Substitutions in a minibinder against an archaeal PIN domain protein

The target is a PIN domain-containing protein from Archaea: MGMVMSSQAYIIDPTVLLLYFIGNEDAKTVVENIIEEHAYGYILEPMLVELFQKMVEYFGYTVASSRLEAIKNSNIRLINVDFELIRDAGRIKASNPSMPMVYAYMIALAKKFNATIVTADTRFRVSNINIKIEYINIE

The starting design is a 77-residue minibinder: MKLKKLTKKERKILEKEAKKSPYPIEYLEIIALYKILKFIKSGKKVSEEQKEFLSFHAKENPKLVKIILKIVEKEIK

Modelled complex:
């Protein structure tokens, strides 16, 4: 019986996609691994609002709109909020009341998909929850 | 329809052309153009947003779009 290696799965903090478009090599490695189907990639769809706002600031509306459309046409899976996710994120937030709501959602998705959260946000720290977080170096 | 992956040679050619853009064109954008052009040449409907995306790049990156189109046309025959 041969050994089957599971594909890596990521919950992508949209800040990683901003860094990808700016040219960060660590972000490129993760994003291109997903594009080439060597890993699964998931984004909580409402978080794209902040990404778009940042891309407008960096690149202007035309380029930001083009890049948002590129994300939509990729194999990155955009996850909508449903009641199951609300309940799961809500339980996490209830146990960690000061946690930003979007962190609770990403943790809930990481548990659901058995995935690693990849982020450039150093404020995303979870010492009391058993999940994997990979930080992108922003140097 | 499942899209055929770009070969390493095709990717290298496209990335070289993408570096000529006045703003950085990343591989994600190249793949999106490839997917949209494949849909169009396969007779699939594309959204108005997809048409605007293609039109923008056909204006700003015409050689890149032309090379992608040649790759797609070769695949579809």
């Amino acid at each position: 019986m041969g050994m089957v290696m599971s594909s890596q799965a990521y919950i992508i903090d949209p800040t990683v996609l901003l860094l990808y478009f700016i040219g960060n090599e660590d972000a490129k490695t993760v994003v291109e691994n997903i594009i080439e189907e060597h890993a699964y990639g998931y984004i909580l769809e409402p978080m794209l609002v902040e990404l778009f706002q940042k891309m407008v600031e960096y690149f202007g509306y035309t380029v930001a709109s083009s890049r948002l459309e590129a994300i939509k046409n990729s194999n990155i899976r955009l996850i909508n909020v449903d009641f199951e996710l609300i309940r799961d994120a809500g339980r996490i937030k209830a146990s960690n009341p000061s946690m930003p709501m979007v962190y609770a959602y990403m943790i809930a998705l990481a548990k659901k998909f058995n995935a690693t959260i990849v982020t450039a946000d150093t404020r995303f720290r979870v010492s009391n929850i058993n999940i994997k977080i990979e930080y992108i170096n922003i140097e | 329809m499942k899209l055929k992956k770009l070969t390493k040679k095709e990717r290298k050619i496209l990335e070289k052309e993408a570096k000529k853009s006045p703003y950085p064109i990343e591989y994600l954008e190249i793949i999106a153009l490839y997917k949209i052009l494949k849909f169009i040449k396969s007779g699939k409907k594309v959204s108005e947003e997809q048409k605007e995306f293609l039109s923008f790049h056909a204006k700003e990156n015409p050689k890149l779009v032309k090379i992608i189109l040649k790759i797609v046309e070769k695949e579809i025959k």

All structures and binding outcomes here are computed, and none has been checked by experiment.

The binder sits on a mostly helical face of the target. From its first helix, R11 forms salt bridges with target E32 and E36. In the following loop, E26 lies against target Y20 and F21 and pairs with target K28. The second helix sets Y27, L28 and I31 against target I35, A32 against target A70, and K35 and I36 against target N73, while E29 pairs with target R67. The third helix lays F53 and F56 along the target stretch from T62 to A70.

Each mutant is made from, and compared with, the template, meaning the best design so far. Substitutions always refer to the binder.

Is predicted binding preserved, improved or reduced following I31R?

Result: Improved. In the second helix, arginine rests on target I35 as isoleucine did. Its long stem may preserve the packing while its charged tip suits the acidic surface nearby, but no new contact establishes this. I31R enters the template.

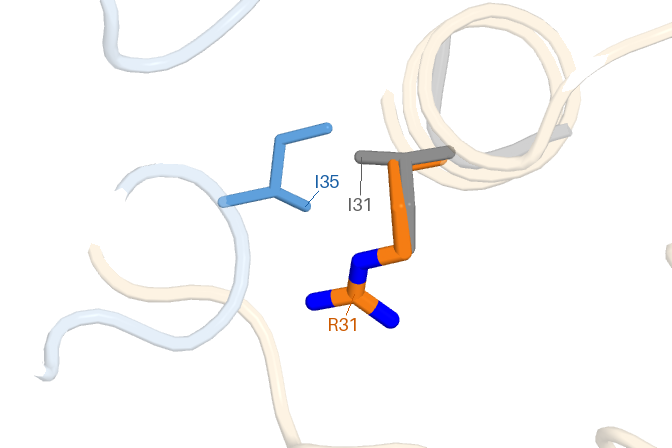
I31R beside target I35, with the old side chain gray, the new one orange and target residues blue. Dashes in these pictures mark polar contacts in a single prediction; a bond that most other predictions lack is treated as absent in the text.

Is the effect of H57M on computed affinity positive, negative or null?

Result: Positive. The third-helix histidine hydrogen bonds to target S66, whereas methionine only grazes it. That bond is evidently dispensable, though the contacts do not explain the gain. H57M is carried forward.

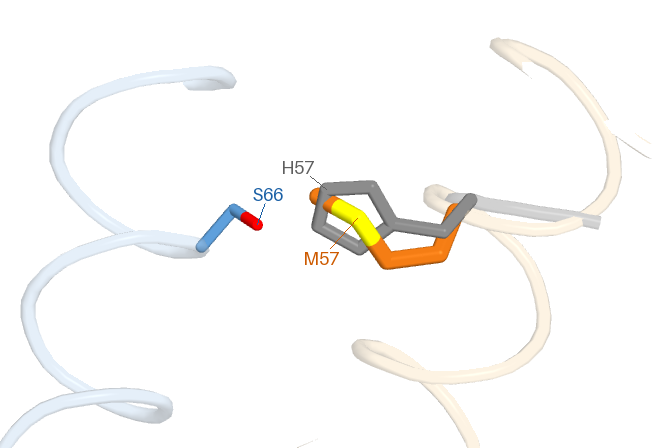
H57M with target S66.

Would ordering R11Y give me a better binder, going by the prediction?

Result: No, a worse binder. Tyrosine lies against target I35 and E36 but gives up the salt bridges to E32 and E36, and binder Y27 loses its hydrogen bond to E36. A new bridge from binder R31 to target E37 does not make up the difference. This acidic patch seems to prefer a positive charge to a ring.

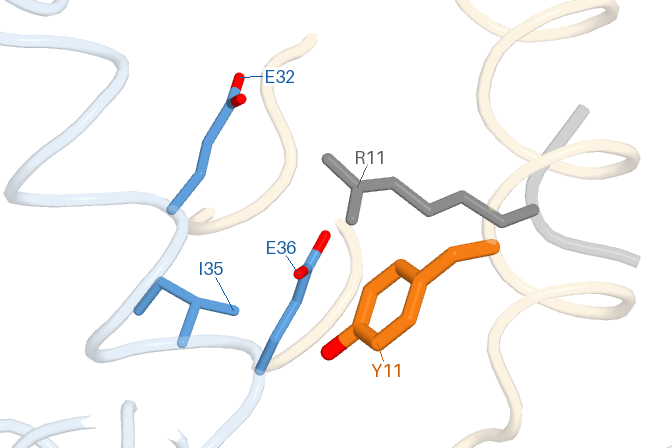
R11Y with target E32, I35 and E36.

Is modelled binding diminished in the P24R + E29M + E49N mutant?

Result: Yes, greatly diminished. The mutant cannot be placed reliably on the target. In the template, the backbone of loop residue P24 hydrogen bonds to target R67, E29 pairs with the same arginine and touches F21, and E49 only brushes E69. Swapping an acidic partner of R67 for methionine and adding a positive charge nearby could be the cause, but the substitutions are not separated.

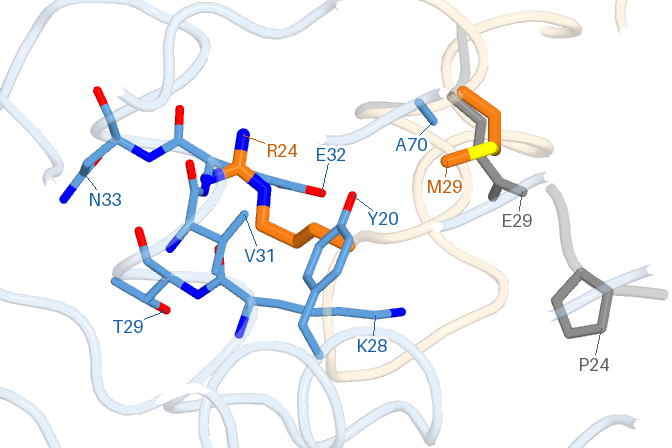
P24R and E29M laid onto the template's pose, with target Y20, K28, E32, A70 and neighbors.

Hypothetically, would E49K make the modelled binder worse or better?

Result: Neither better nor worse. This third-helix position hardly reaches target E69 with either side chain, which may be why reversing its charge matters so little. The template keeps E49.

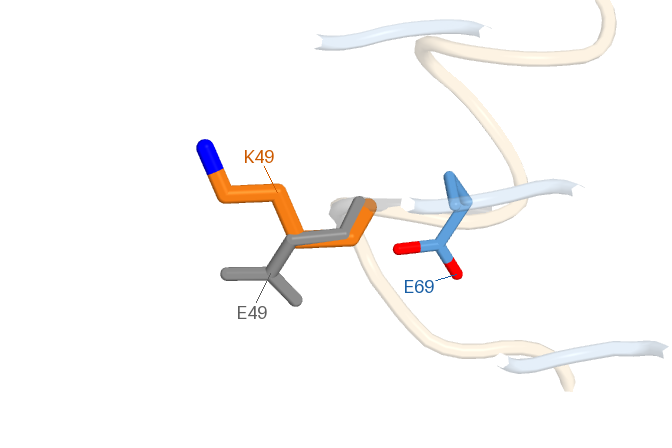
E49K with target E69.

Is K35Q + I36L + F53Y predicted to let the binder engage the target more strongly?

Result: No, much less strongly. Q35 trades lysine's packing on target N73 for a hydrogen bond to its backbone, and L36 loses isoleucine's hold on that residue. Y53 covers target S66, E69 and A70 as phenylalanine did, but brings a hydroxyl that may be costly to bury. These look like conservative changes, and the loss cannot be assigned to any one.

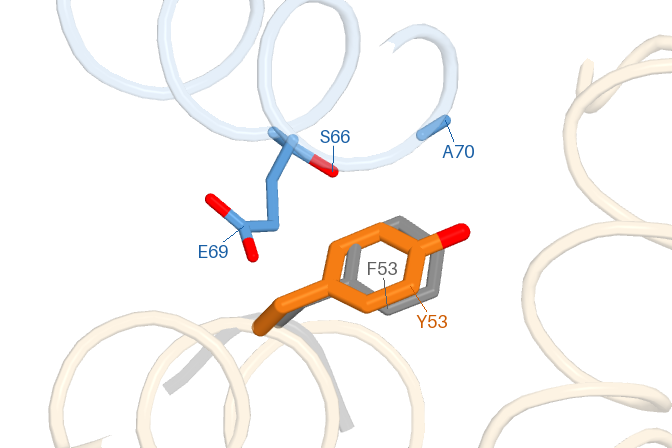
F53Y with target S66, E69 and A70.

Is computed binding preserved, improved or reduced following R11Q?

Result: Reduced. Glutamine makes a hydrogen bond to target E36 in place of arginine's salt bridges to E32 and E36. A neutral polar group appears to be a poor stand-in for the charge.

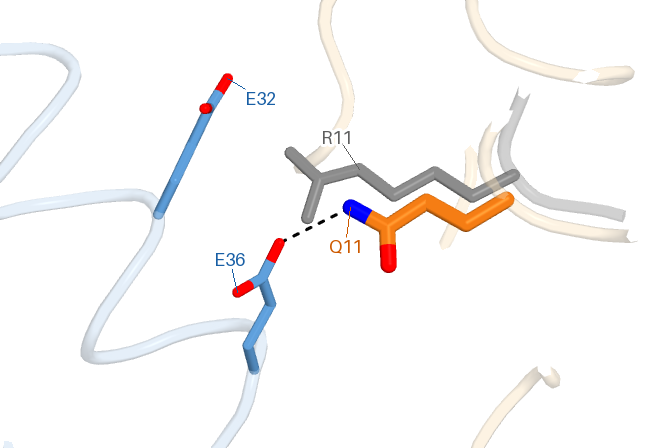
R11Q with target E32 and E36.

Is the effect of L28R on predicted affinity positive, negative or null?

Result: Strongly negative. No dependable bound arrangement emerges. The template's leucine, early in the second helix, nestles among target Y20, I35, A70, I71 and S74 while its backbone hydrogen bonds to Y20. Arginine would probably have to bury its charge in this largely nonpolar pocket.

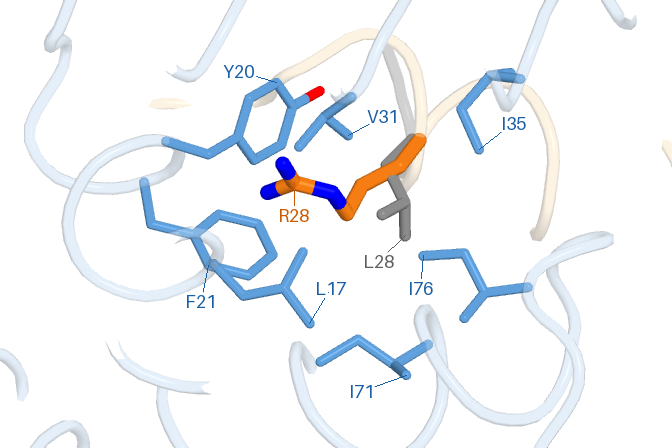
L28R laid onto the template's pose, among target L17, Y20, F21, V31, I35, I71 and I76.

Would ordering L28M be expected to give me a better binder than I have now?

Result: No, an equivalent binder. Methionine keeps the backbone bond and the packing on target Y20, I35, A70 and I71, missing only S74. Binder E26 also loses its salt bridge to target K28. The pocket seems to accept another flexible nonpolar chain of similar size. Leucine stays.

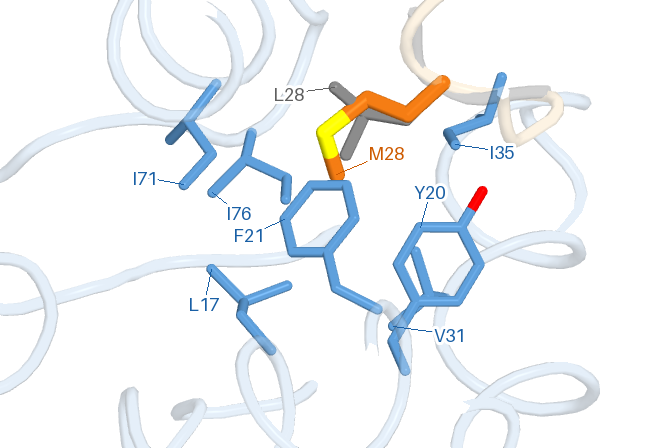
L28M among target L17, Y20, F21, V31, I35, I71 and I76.

Is predicted binding diminished in the K5L + E26N + E49P mutant?

Result: No, it is about the same. Near the binder's N terminus, L5 touches target E36 as well as lysine's partner E37. N26 stays on target Y20, shedding both the contacts with F21 and K28 and an unfavorable closeness to acidic E32. P49 remains marginal to target E69. Gains and losses may cancel, and the template is unchanged.

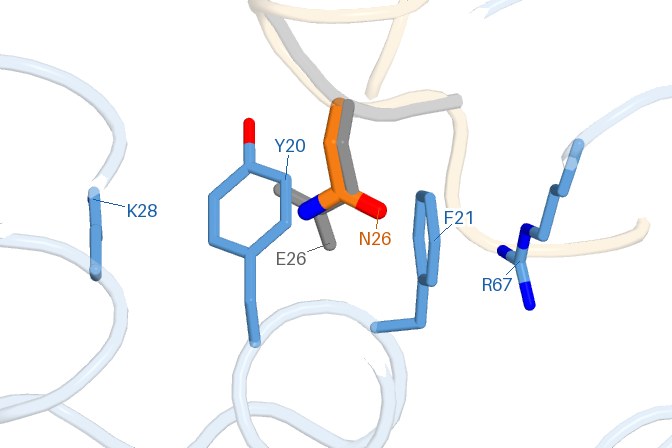
E26N with target Y20, F21, K28 and R67.

Hypothetically, would R11A make the binder worse or better in the model?

Result: Worse. Alanine is too short for any lasting contact with the target, and binder Y27 again loses its hydrogen bond to target E36. Aromatic, polar and small replacements all fall short here, which points to the salt bridges as the common loss.

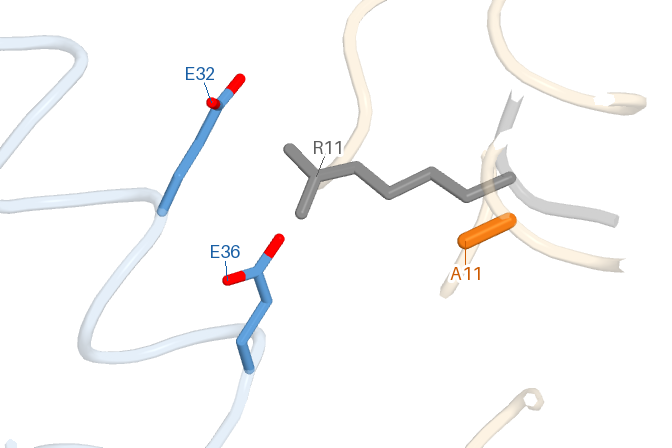
R11A with target E32 and E36.

Will R31Y + A32Y + Q50N let the modelled binder engage the target more strongly?

Result: No, far less strongly. Y31 still rests on target I35. Y32 spreads beyond alanine's partner A70 to target E69 and N73, hydrogen bonding to the latter, while the shorter N50 loses glutamine's bond to N73. A large ring at position 32 may crowd closely fitted helices despite its added contacts, though the other substitutions could contribute as much.

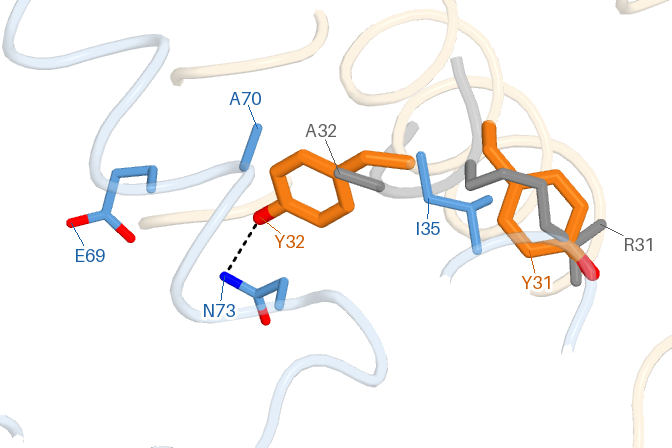
R31Y and A32Y with target I35, E69, A70 and N73.

Is expected binding preserved, improved or reduced following L28F + R31Y + A32D?

Result: Sharply reduced. The binding position becomes uncertain, so the new contacts are unknown. Phenylalanine may be too bulky for leucine's pocket, tyrosine removes the charge beside target I35, and aspartate puts a charge where alanine meets target A70. Any of these could be responsible.

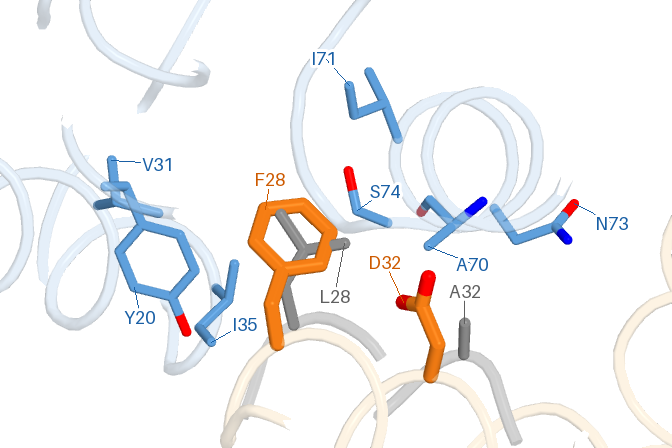
L28F and A32D with target Y20, V31, I35, A70, I71, N73 and S74.

Is the effect of E26D on modelled affinity positive, negative or null?

Result: Negative. The shorter acid stays on target Y20, leaves F21 and pairs with R67 instead of K28. Binder L28 gains target F21 but loses A70 and S74. The mutant containing N26 also gives up F21 and K28 without a net penalty, so those losses alone are an unlikely explanation. The relocated charge may unsettle the neighboring packing.

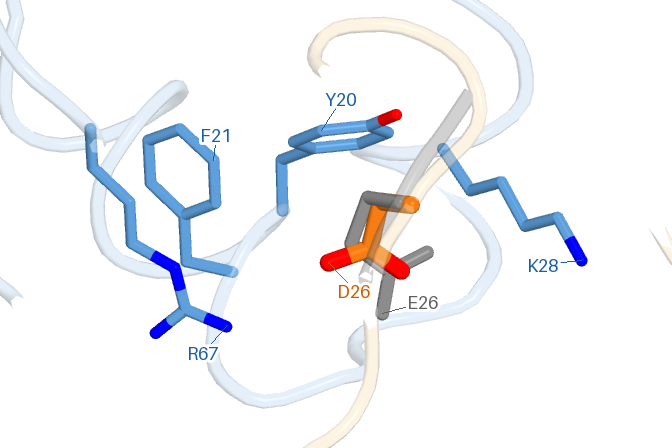
E26D with target Y20, F21, K28 and R67.

Would ordering I36V + S42T + E49K give me a better binder, as computed?

Result: Yes, a better binder. The smaller V36 draws back from target N73, and binder A32 now packs against that residue. Position 42, in the second helix, has no lasting target contact before or after, and K49 still only skims target E69. E49K alone makes no clear difference, which suggests a role for the other substitutions or for the combination, perhaps through a closer fit at N73. All three join the template.

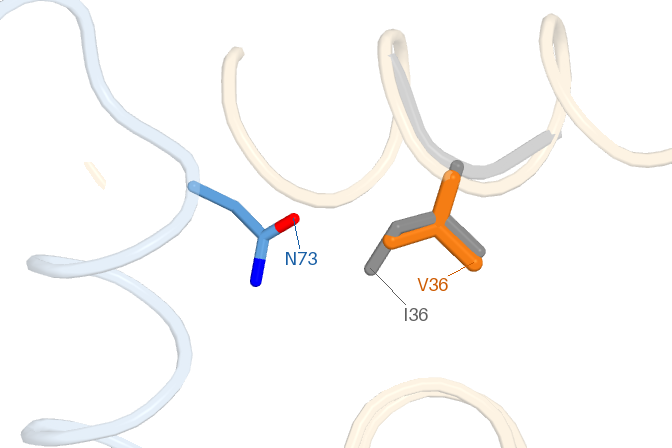
I36V with target N73.

Is computed binding diminished in the S47K mutant?

Result: No, it is essentially unchanged. Serine, in the loop before the third helix, has only a glancing contact with target E69, and lysine makes no stable contact at all. A charge near an acidic residue seems to add little without a pairing. S47 stays.

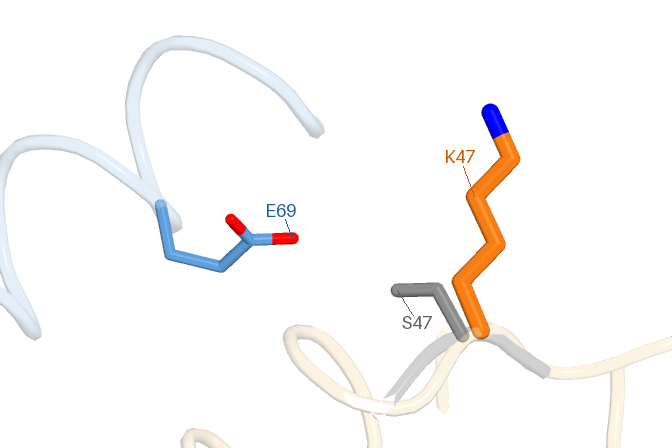
S47K with target E69.

The best design overall carries I31R + I36V + S42T + E49K + H57M and is predicted to bind far better than the start, with a confidently modelled interface: MKLKKLTKKERKILEKEAKKSPYPIEYLEIRALYKVLKFIKTGKKVSEKQKEFLSFMAKENPKLVKIILKIVEKEIK

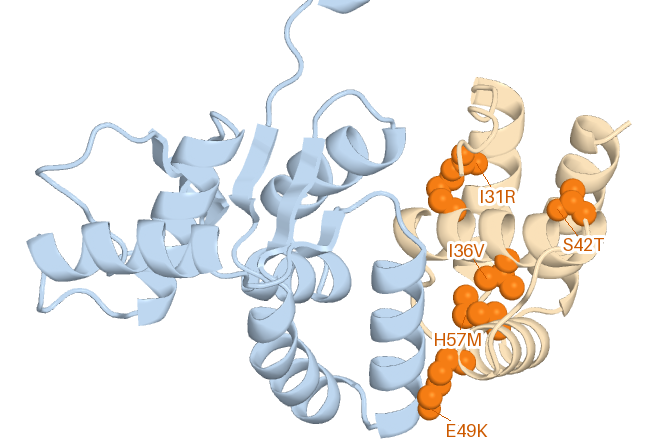
The whole final complex, target pale blue and binder pale orange, with side chains that differ from the start as orange spheres.

The predictions favor a nonpolar center flanked by matched charges. Binder position 28 wants leucine or methionine in the pocket formed by target Y20, I35, A70 and I71, and arginine there is to be avoided. Position 11 wants arginine facing target E32 and E36. Arginine is preferred to isoleucine at 31, methionine to histidine at 57, and glutamate to aspartate at 26.

The best design also keeps Y27 on target I35 and E36, P24 and E29 at target R67, a small A32 against target A70, K35 and Q50 at target N73, and F53 and F56 along the helix bearing target S66. None of these is changed alone, so their individual requirements are less certain. Still, every combination that alters one of them fares far worse in the predictions, which argues for caution with bulk or charge at 32 and with removing the partners of R67. Positions 47 and 49, at the rim, tolerate lysine but gain nothing clear from it alone.